# Editing a nanobody against an Alicyclobacillus UspA domain protein

The target was a UspA domain-containing protein from an unclassified Alicyclobacillus. The site lay along its beta strands and the neighboring loops and helices. All structures and binding outcomes here were computed predictions, and none was measured experimentally.

Target sequence: MKKILLATDGSDSAMHAASVANQWMEAWPEAKLEMVYVTQVYSAAVGSNISVDFAEELARDVEARFTAAFEGKLDRVAFSHVTDVASPAIVLSRIAEQDNFDMIIVGSHGRSAINRMVLGSVSHGLVNRAKVPVLVVRN

Starting nanobody: DVQLQESGGGLVQAGGSLRLSCAASGSTRSFYEMGWWRQAPGKEREFVARIFSSGITDLADSVKGRFTISIDSAENTLALQMNRLKPEDTAVYYCFADRSGDYWGQGTQVTVSS

Here is the predicted structure of the unmutated complex.
Amino acid sequence: MKKILLATDGSDSAMHAASVANQWMEAWPEAKLEMVYVTQVYSAAVGSNISVDFAEELARDVEARFTAAFEGKLDRVAFSHVTDVASPAIVLSRIAEQDNFDMIIVGSHGRSAINRMVLGSVSHGLVNRAKVPVLVVRN
Amino acid sequence: DVQLQESGGGLVQAGGSLRLSCAASGSTRSFYEMGWWRQAPGKEREFVARIFSSGITDLADSVKGRFTISIDSAENTLALQMNRLKPEDTAVYYCFADRSGDYWGQGTQVTVSS
């Protein structure tokens, strides 16, 4: 285990997934982790529906909170904010394949989860699309 | 698709200062670390300084107290402030970054005259 992709939207579910990822990094001392926060923008109004300053402010808050979860391993983690018209599941699947990640770790639900589903849209999309192992962390 | 471009090298007298810069382009994703390595004529490339994504820094013993490494997050540029330069600091200085492999700049010459 050398490269782990942690998908995060800043939710409590994603924070629980971060805790699990931290345990995996304990088990594999040489593993590196990239945390990826995806902001999806709509093609008809790319950039106009989400203020660049507001999106960056949210990303900095997510970065600070999630980076703190990996205290003692900060030479082995990186945080990226990615803005794309494609869905988070598509973006994360592309990154994992292109950069040869060994696995994706994701929370089961997002920030606005509705308890009608076992899996949120991102975790469901990753299970269906990713070419690498996906670890879905349940609450 | 990641490209690193160094600048700020040149000729300086012993005791002087230089500031090197490295601009990263071609990706919006973060690196695990960025840093500087140097190569003097006839020698192997040696570590100078690095900064991790977290902001933690590490410097070679030979430059501690004289060199400072930093990132300008607004400009997405890596900087190396080199003070109290010695003739022994003469080398080609390379920018380095790590994410899914190693990326290297073209190098910038630093020459310290006695």

Numbering is sequential along each chain, not an antibody scheme, and every edit was to the binder.

Initially, CDR1's Arg29 formed salt bridges with target Glu34 and Asp99, its Ser30 hydrogen-bonded to target Phe79 and Ser80, and its Tyr32 lay across target Lys32, Leu33, Arg76, Val77 and Ala78. CDR2 covered target Leu74 and Asp75, while CDR3's Asp98 paired with target Lys32.

## CDR3 and the acidic patch

The first variant changed arginine 99 to phenylalanine, and predicted affinity fell. The arginine had only grazed target Glu34 and Asp99, and phenylalanine found no lasting contact. Binder Ser30 and Ser100 also lost hydrogen bonds to target Phe79 and Asp99, respectively. A positive charge near this acidic patch may have helped even at a distance.

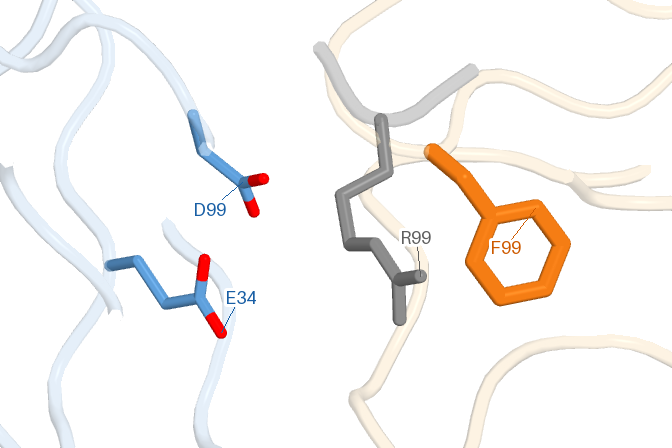
Arginine 99 to phenylalanine, with the old side chain gray, the new one orange, and target Glu34 and Asp99 blue. Each close-up shows one of several predicted models, with close polar atoms joined by dashes; the text follows the consensus of the predictions, so the two can differ.

## CDR1 and CDR2 along the strands

Changing threonine 28 to glutamine and phenylalanine 52 to tyrosine was predicted to be beneficial. Threonine had merely brushed target His81, whereas the longer glutamine rested against Val82 and hydrogen-bonded to Thr83's backbone and side chain. Either ring at position 52 lay on target Asp75. The contacts pointed to glutamine, though neither edit was isolated, and both entered the working design.

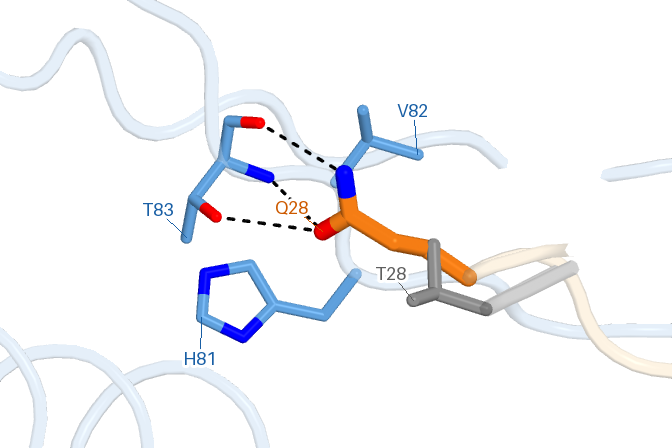
Threonine 28 to glutamine, beside target His81, Val82 and Thr83.

With tyrosine 32 to arginine and isoleucine 56 to phenylalanine, predicted affinity fell sharply. Tyrosine had bridged neighboring target strands, and isoleucine had made a hydrophobic contact with target Leu74. The variant could not be placed reliably, leaving its contacts unknown.

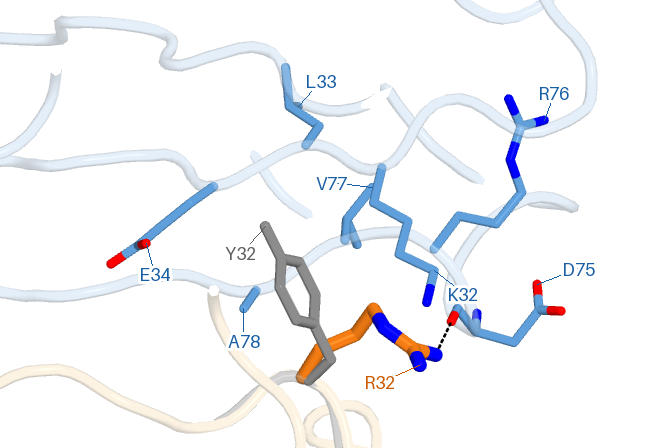
Tyrosine 32 to arginine, among target Lys32 to Glu34 and Asp75 to Ala78.

Glutamine 28 to proline plus arginine 29 to serine was predicted to be strongly deleterious. No trustworthy pose emerged. Proline lacks the side-chain amide that had reached target Thr83, and serine presumably could not replace the salt bridges to target Glu34 and Asp99.

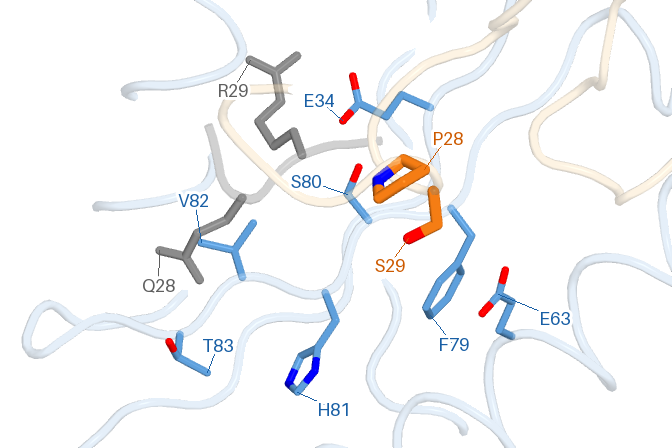
Glutamine 28 to proline and arginine 29 to serine, overlaid on the earlier pose near target Glu34 and Phe79 to Thr83.

Next came arginine 29 to tyrosine with serine 53 to asparagine, and predicted affinity fell steeply. The binder's placement became uncertain. Losing the charge facing target Glu34 and Asp99 was a plausible cause, but the change beside target Ala78, where the serine had sat, could also have mattered.

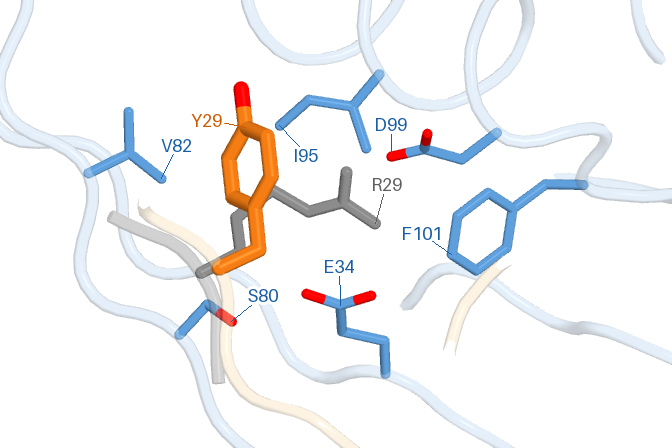
Arginine 29 to tyrosine, near target Glu34, Ser80, Ile95 and Asp99.

Arginine 29 to lysine and tyrosine 32 to phenylalanine were together predicted to be highly deleterious. Lysine kept target Ile95 and Asp99 but lost Glu34 and Ser80, while phenylalanine lost target Arg76. Binder Arg99 picked up target Glu34, and binder Ser100 released target Lys3. Preserving charge and aromaticity was apparently insufficient: arginine's broad guanidinium group, tyrosine's hydroxyl, or both seemed to matter.

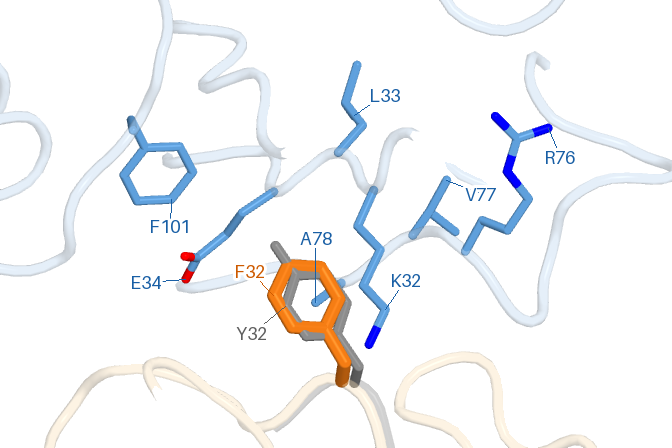
Tyrosine 32 to phenylalanine, near target Lys32, Leu33 and Arg76 to Ala78.

When tyrosine 32 to arginine was tried alone, predicted affinity fell. Arginine still touched target Lys32 and Arg76, but gave up Leu33, Val77 and Ala78 and brought its charge close to Lys32, probably causing repulsion. The fall was smaller than when this edit accompanied isoleucine 56 to phenylalanine, suggesting that the phenylalanine had added a cost there.

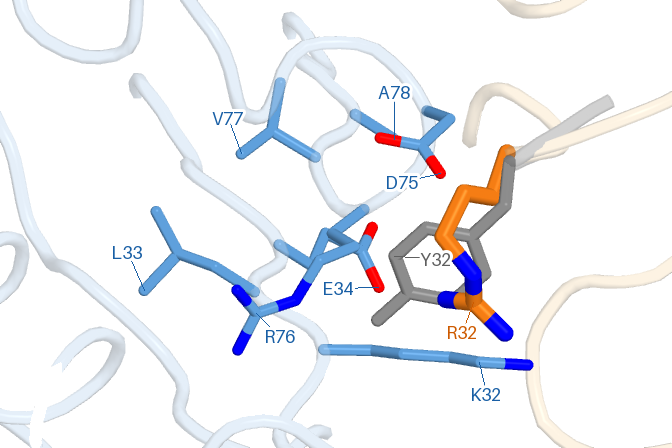
Tyrosine 32 to arginine, with target Lys32, Leu33, Arg76, Val77 and Ala78.

Serine 30 to glutamate with serine 53 to valine brought a large fall in predicted affinity. There was no dependable pose to inspect. Both serines had sat against the target strand from Ala78 to Ser80, where a long acid or a branched side chain may have fitted poorly.

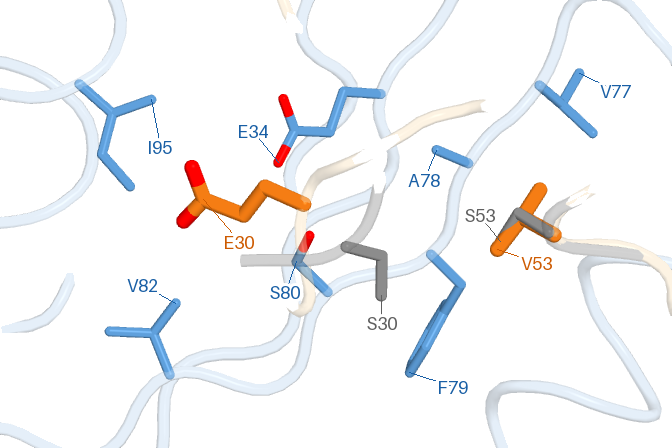
Serine 30 to glutamate and serine 53 to valine, overlaid on the earlier pose near target Glu34 and Val77 to Ser80.

## The CDR2 and CDR3 flanks

On changing isoleucine 56 to arginine and glycine 101 to arginine, predicted affinity rose. Position 56 traded packing against target Leu74 for a salt bridge with Asp75, while Arg101 found no stable partner. Binder Ser53 swapped target Ala78 for a hydrogen bond to Val77's backbone, and binder Ser100 lost its hydrogen bonds to target Lys3 and Asp99. The new charge pair was the likeliest explanation, though it was not tested alone. Both edits were carried forward.

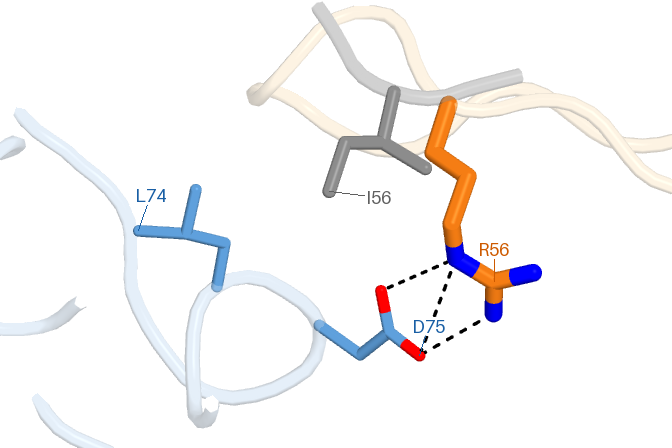
Isoleucine 56 to arginine, beside target Leu74 and Asp75.

Phenylalanine 31 to valine with serine 100 to proline was predicted to be severely deleterious. The phenylalanine had only skimmed target Ala78, and the serine had leaned on target Asp99. These modest contacts did not explain the result, and the variant had no reliable pose. Altered loop shapes were one possibility.

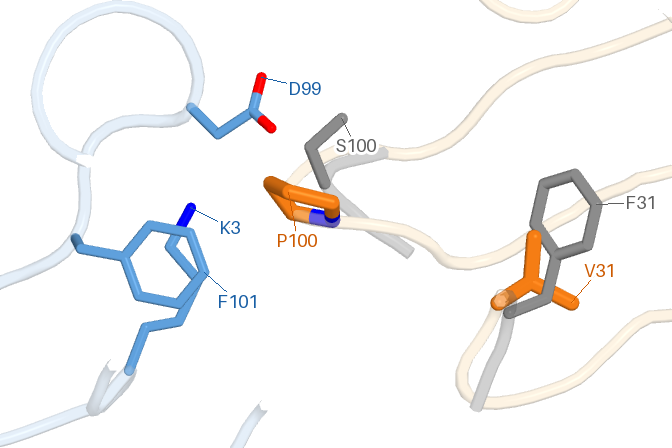
Phenylalanine 31 to valine and serine 100 to proline, with target Lys3, Asp99 and Phe101.

## Around the target strand from Val77 to Thr83

After glutamine 28 to leucine and serine 53 to aspartate, predicted affinity fell a long way. The complex was not modelled with confidence. Neither new side chain normally donates hydrogen bonds, which may have cost the links to target Thr83 and the Val77 backbone.

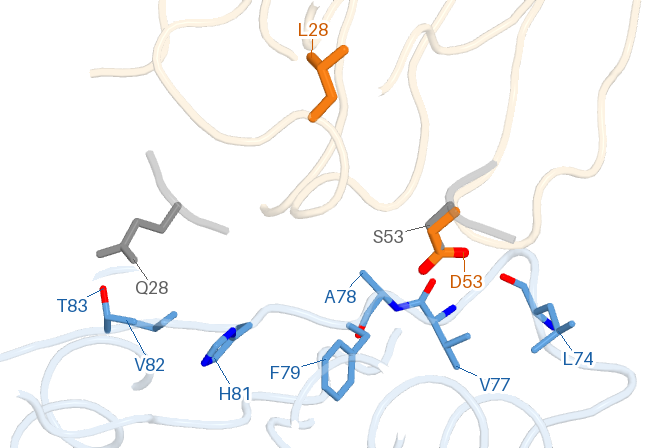
Glutamine 28 to leucine and serine 53 to aspartate, overlaid on the earlier pose near target Val77, Val82 and Thr83.

Arginine 29 to aspartate combined with tyrosine 32 to tryptophan was predicted to be strongly deleterious. No convincing placement resulted. Aspartate would probably have been repelled by target Glu34 and Asp99, and tryptophan may have been too bulky for tyrosine's place.

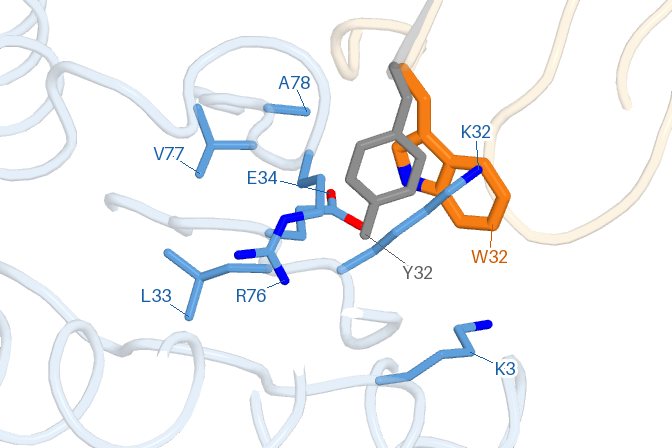
Tyrosine 32 to tryptophan, overlaid on the earlier pose near target Lys32, Leu33 and Arg76 to Ala78.

Serine 53 to tyrosine was predicted to be beneficial. Serine had hydrogen-bonded to the backbone of target Val77. Tyrosine instead packed against target Ala78 and Phe79 and hydrogen-bonded to Glu63 and the Phe79 backbone, while binder Arg29 gained contact with target Val82. A ring with a polar tip apparently suited this spot, covering the strand while reaching the helix. The edit joined the working design.

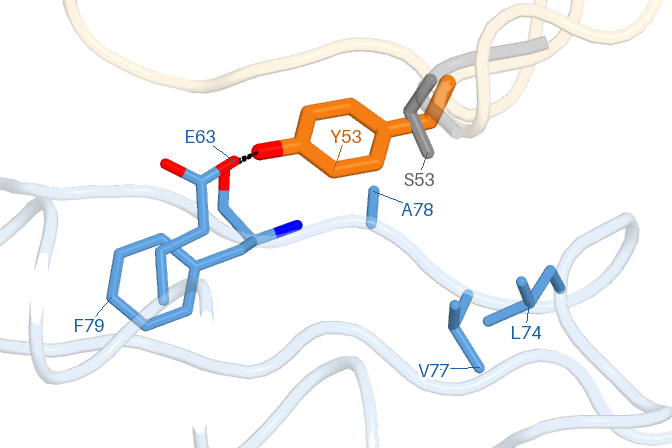
Serine 53 to tyrosine, near target Glu63, Val77, Ala78 and Phe79.

With glutamine 28 to serine and arginine 56 to valine, predicted affinity fell sharply. Serine lost target Val82 and Thr83 and only grazed His81, while valine lost the salt bridge to target Asp75 and held nothing in its place. Both side chains seemed too short for these partners, and valine also lacked the charge.

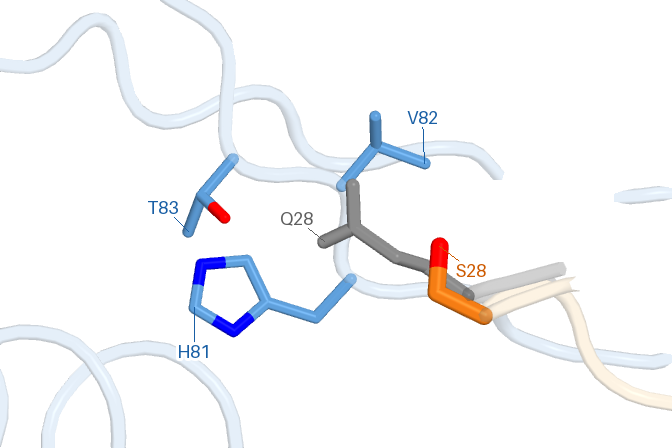
Glutamine 28 to serine, beside target His81, Val82 and Thr83.

Serine 30 to aspartate plus serine 100 to glutamate was predicted to be highly deleterious. The serines had respectively hydrogen-bonded to the target strand and rested on target Asp99. Without a credible pose, repulsion from the acidic patch remained only a reasonable guess.

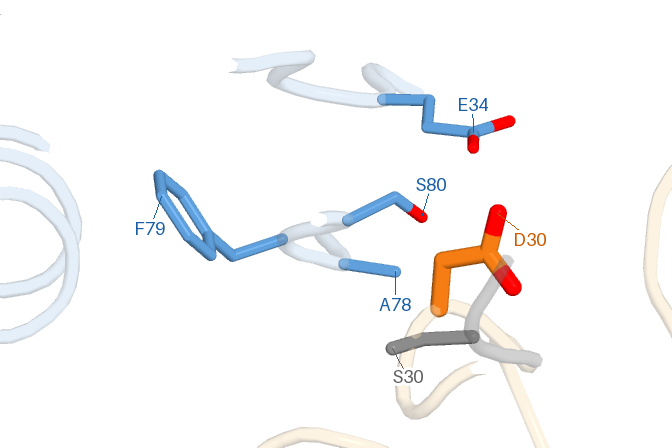
Serine 30 to aspartate, overlaid on the earlier pose near target Glu34 and Ala78 to Ser80.

Glutamine 28 to isoleucine with arginine 29 to histidine made predicted affinity fall steeply. The binder shifted, isoleucine kept no regular contact, and histidine hydrogen-bonded to target Glu63 instead of pairing with Glu34 and Asp99. Binder Ser30 and Tyr53 rearranged their hydrogen bonds, the latter reaching target Thr67, which apparently did not compensate.

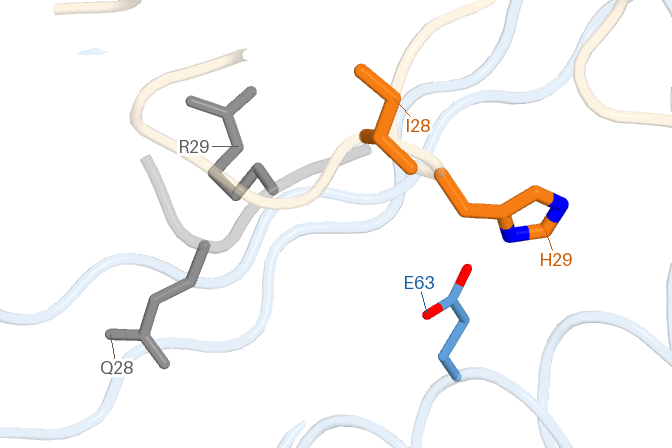
Glutamine 28 to isoleucine and arginine 29 to histidine near target Glu63, with the old binder overlaid on the new pose.

For arginine 29 to isoleucine with phenylalanine 31 to tryptophan, predicted affinity fell greatly. The pose was too uncertain to interpret. Isoleucine could not form arginine's salt bridges, and the larger ring near target Ala78 may have disturbed CDR1.

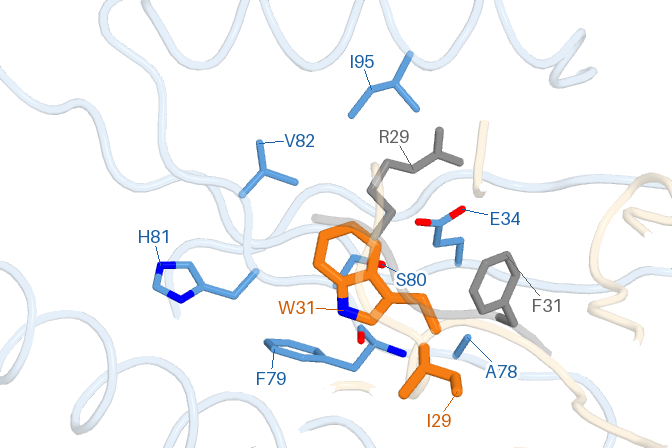
Arginine 29 to isoleucine and phenylalanine 31 to tryptophan, overlaid on the earlier pose near target Glu34, Ala78 and Ile95.

## The interface as a whole

The best design carried threonine 28 to glutamine, phenylalanine 52 to tyrosine, serine 53 to tyrosine, isoleucine 56 to arginine and glycine 101 to arginine. Its predicted affinity was far above the start's, and its interface was modelled confidently.

Final sequence: DVQLQESGGGLVQAGGSLRLSCAASGSQRSFYEMGWWRQAPGKEREFVARIYYSGRTDLADSVKGRFTISIDSAENTLALQMNRLKPEDTAVYYCFADRSRDYWGQGTQVTVSS

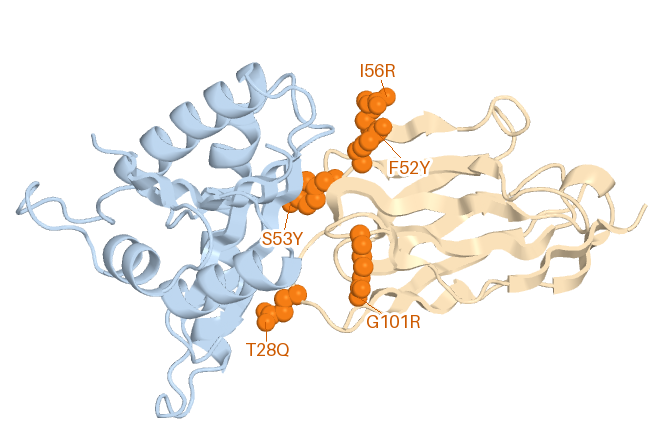
The whole final complex, with the target pale blue, the binder pale orange, and side chains differing from the start as orange spheres.

The predictions favored a CDR1 with glutamine at 28 reaching target Thr83, arginine at 29 spanning target Glu34 and Asp99, a small hydrogen-bonding serine at 30, and tyrosine at 32 across the strands. In CDR2 they favored an aromatic ring at 52, tyrosine at 53 reaching target Glu63, and arginine at 56 facing target Asp75. In CDR3, Asp98 and Arg99 complemented target Lys32 and Asp99.

They disfavored arginine at 32 and phenylalanine at 99, each tested alone. Evidence from paired edits also argued against replacing Arg29, even with lysine, against short or nonpolar side chains at 28, and against acids at 30, 53 or 100.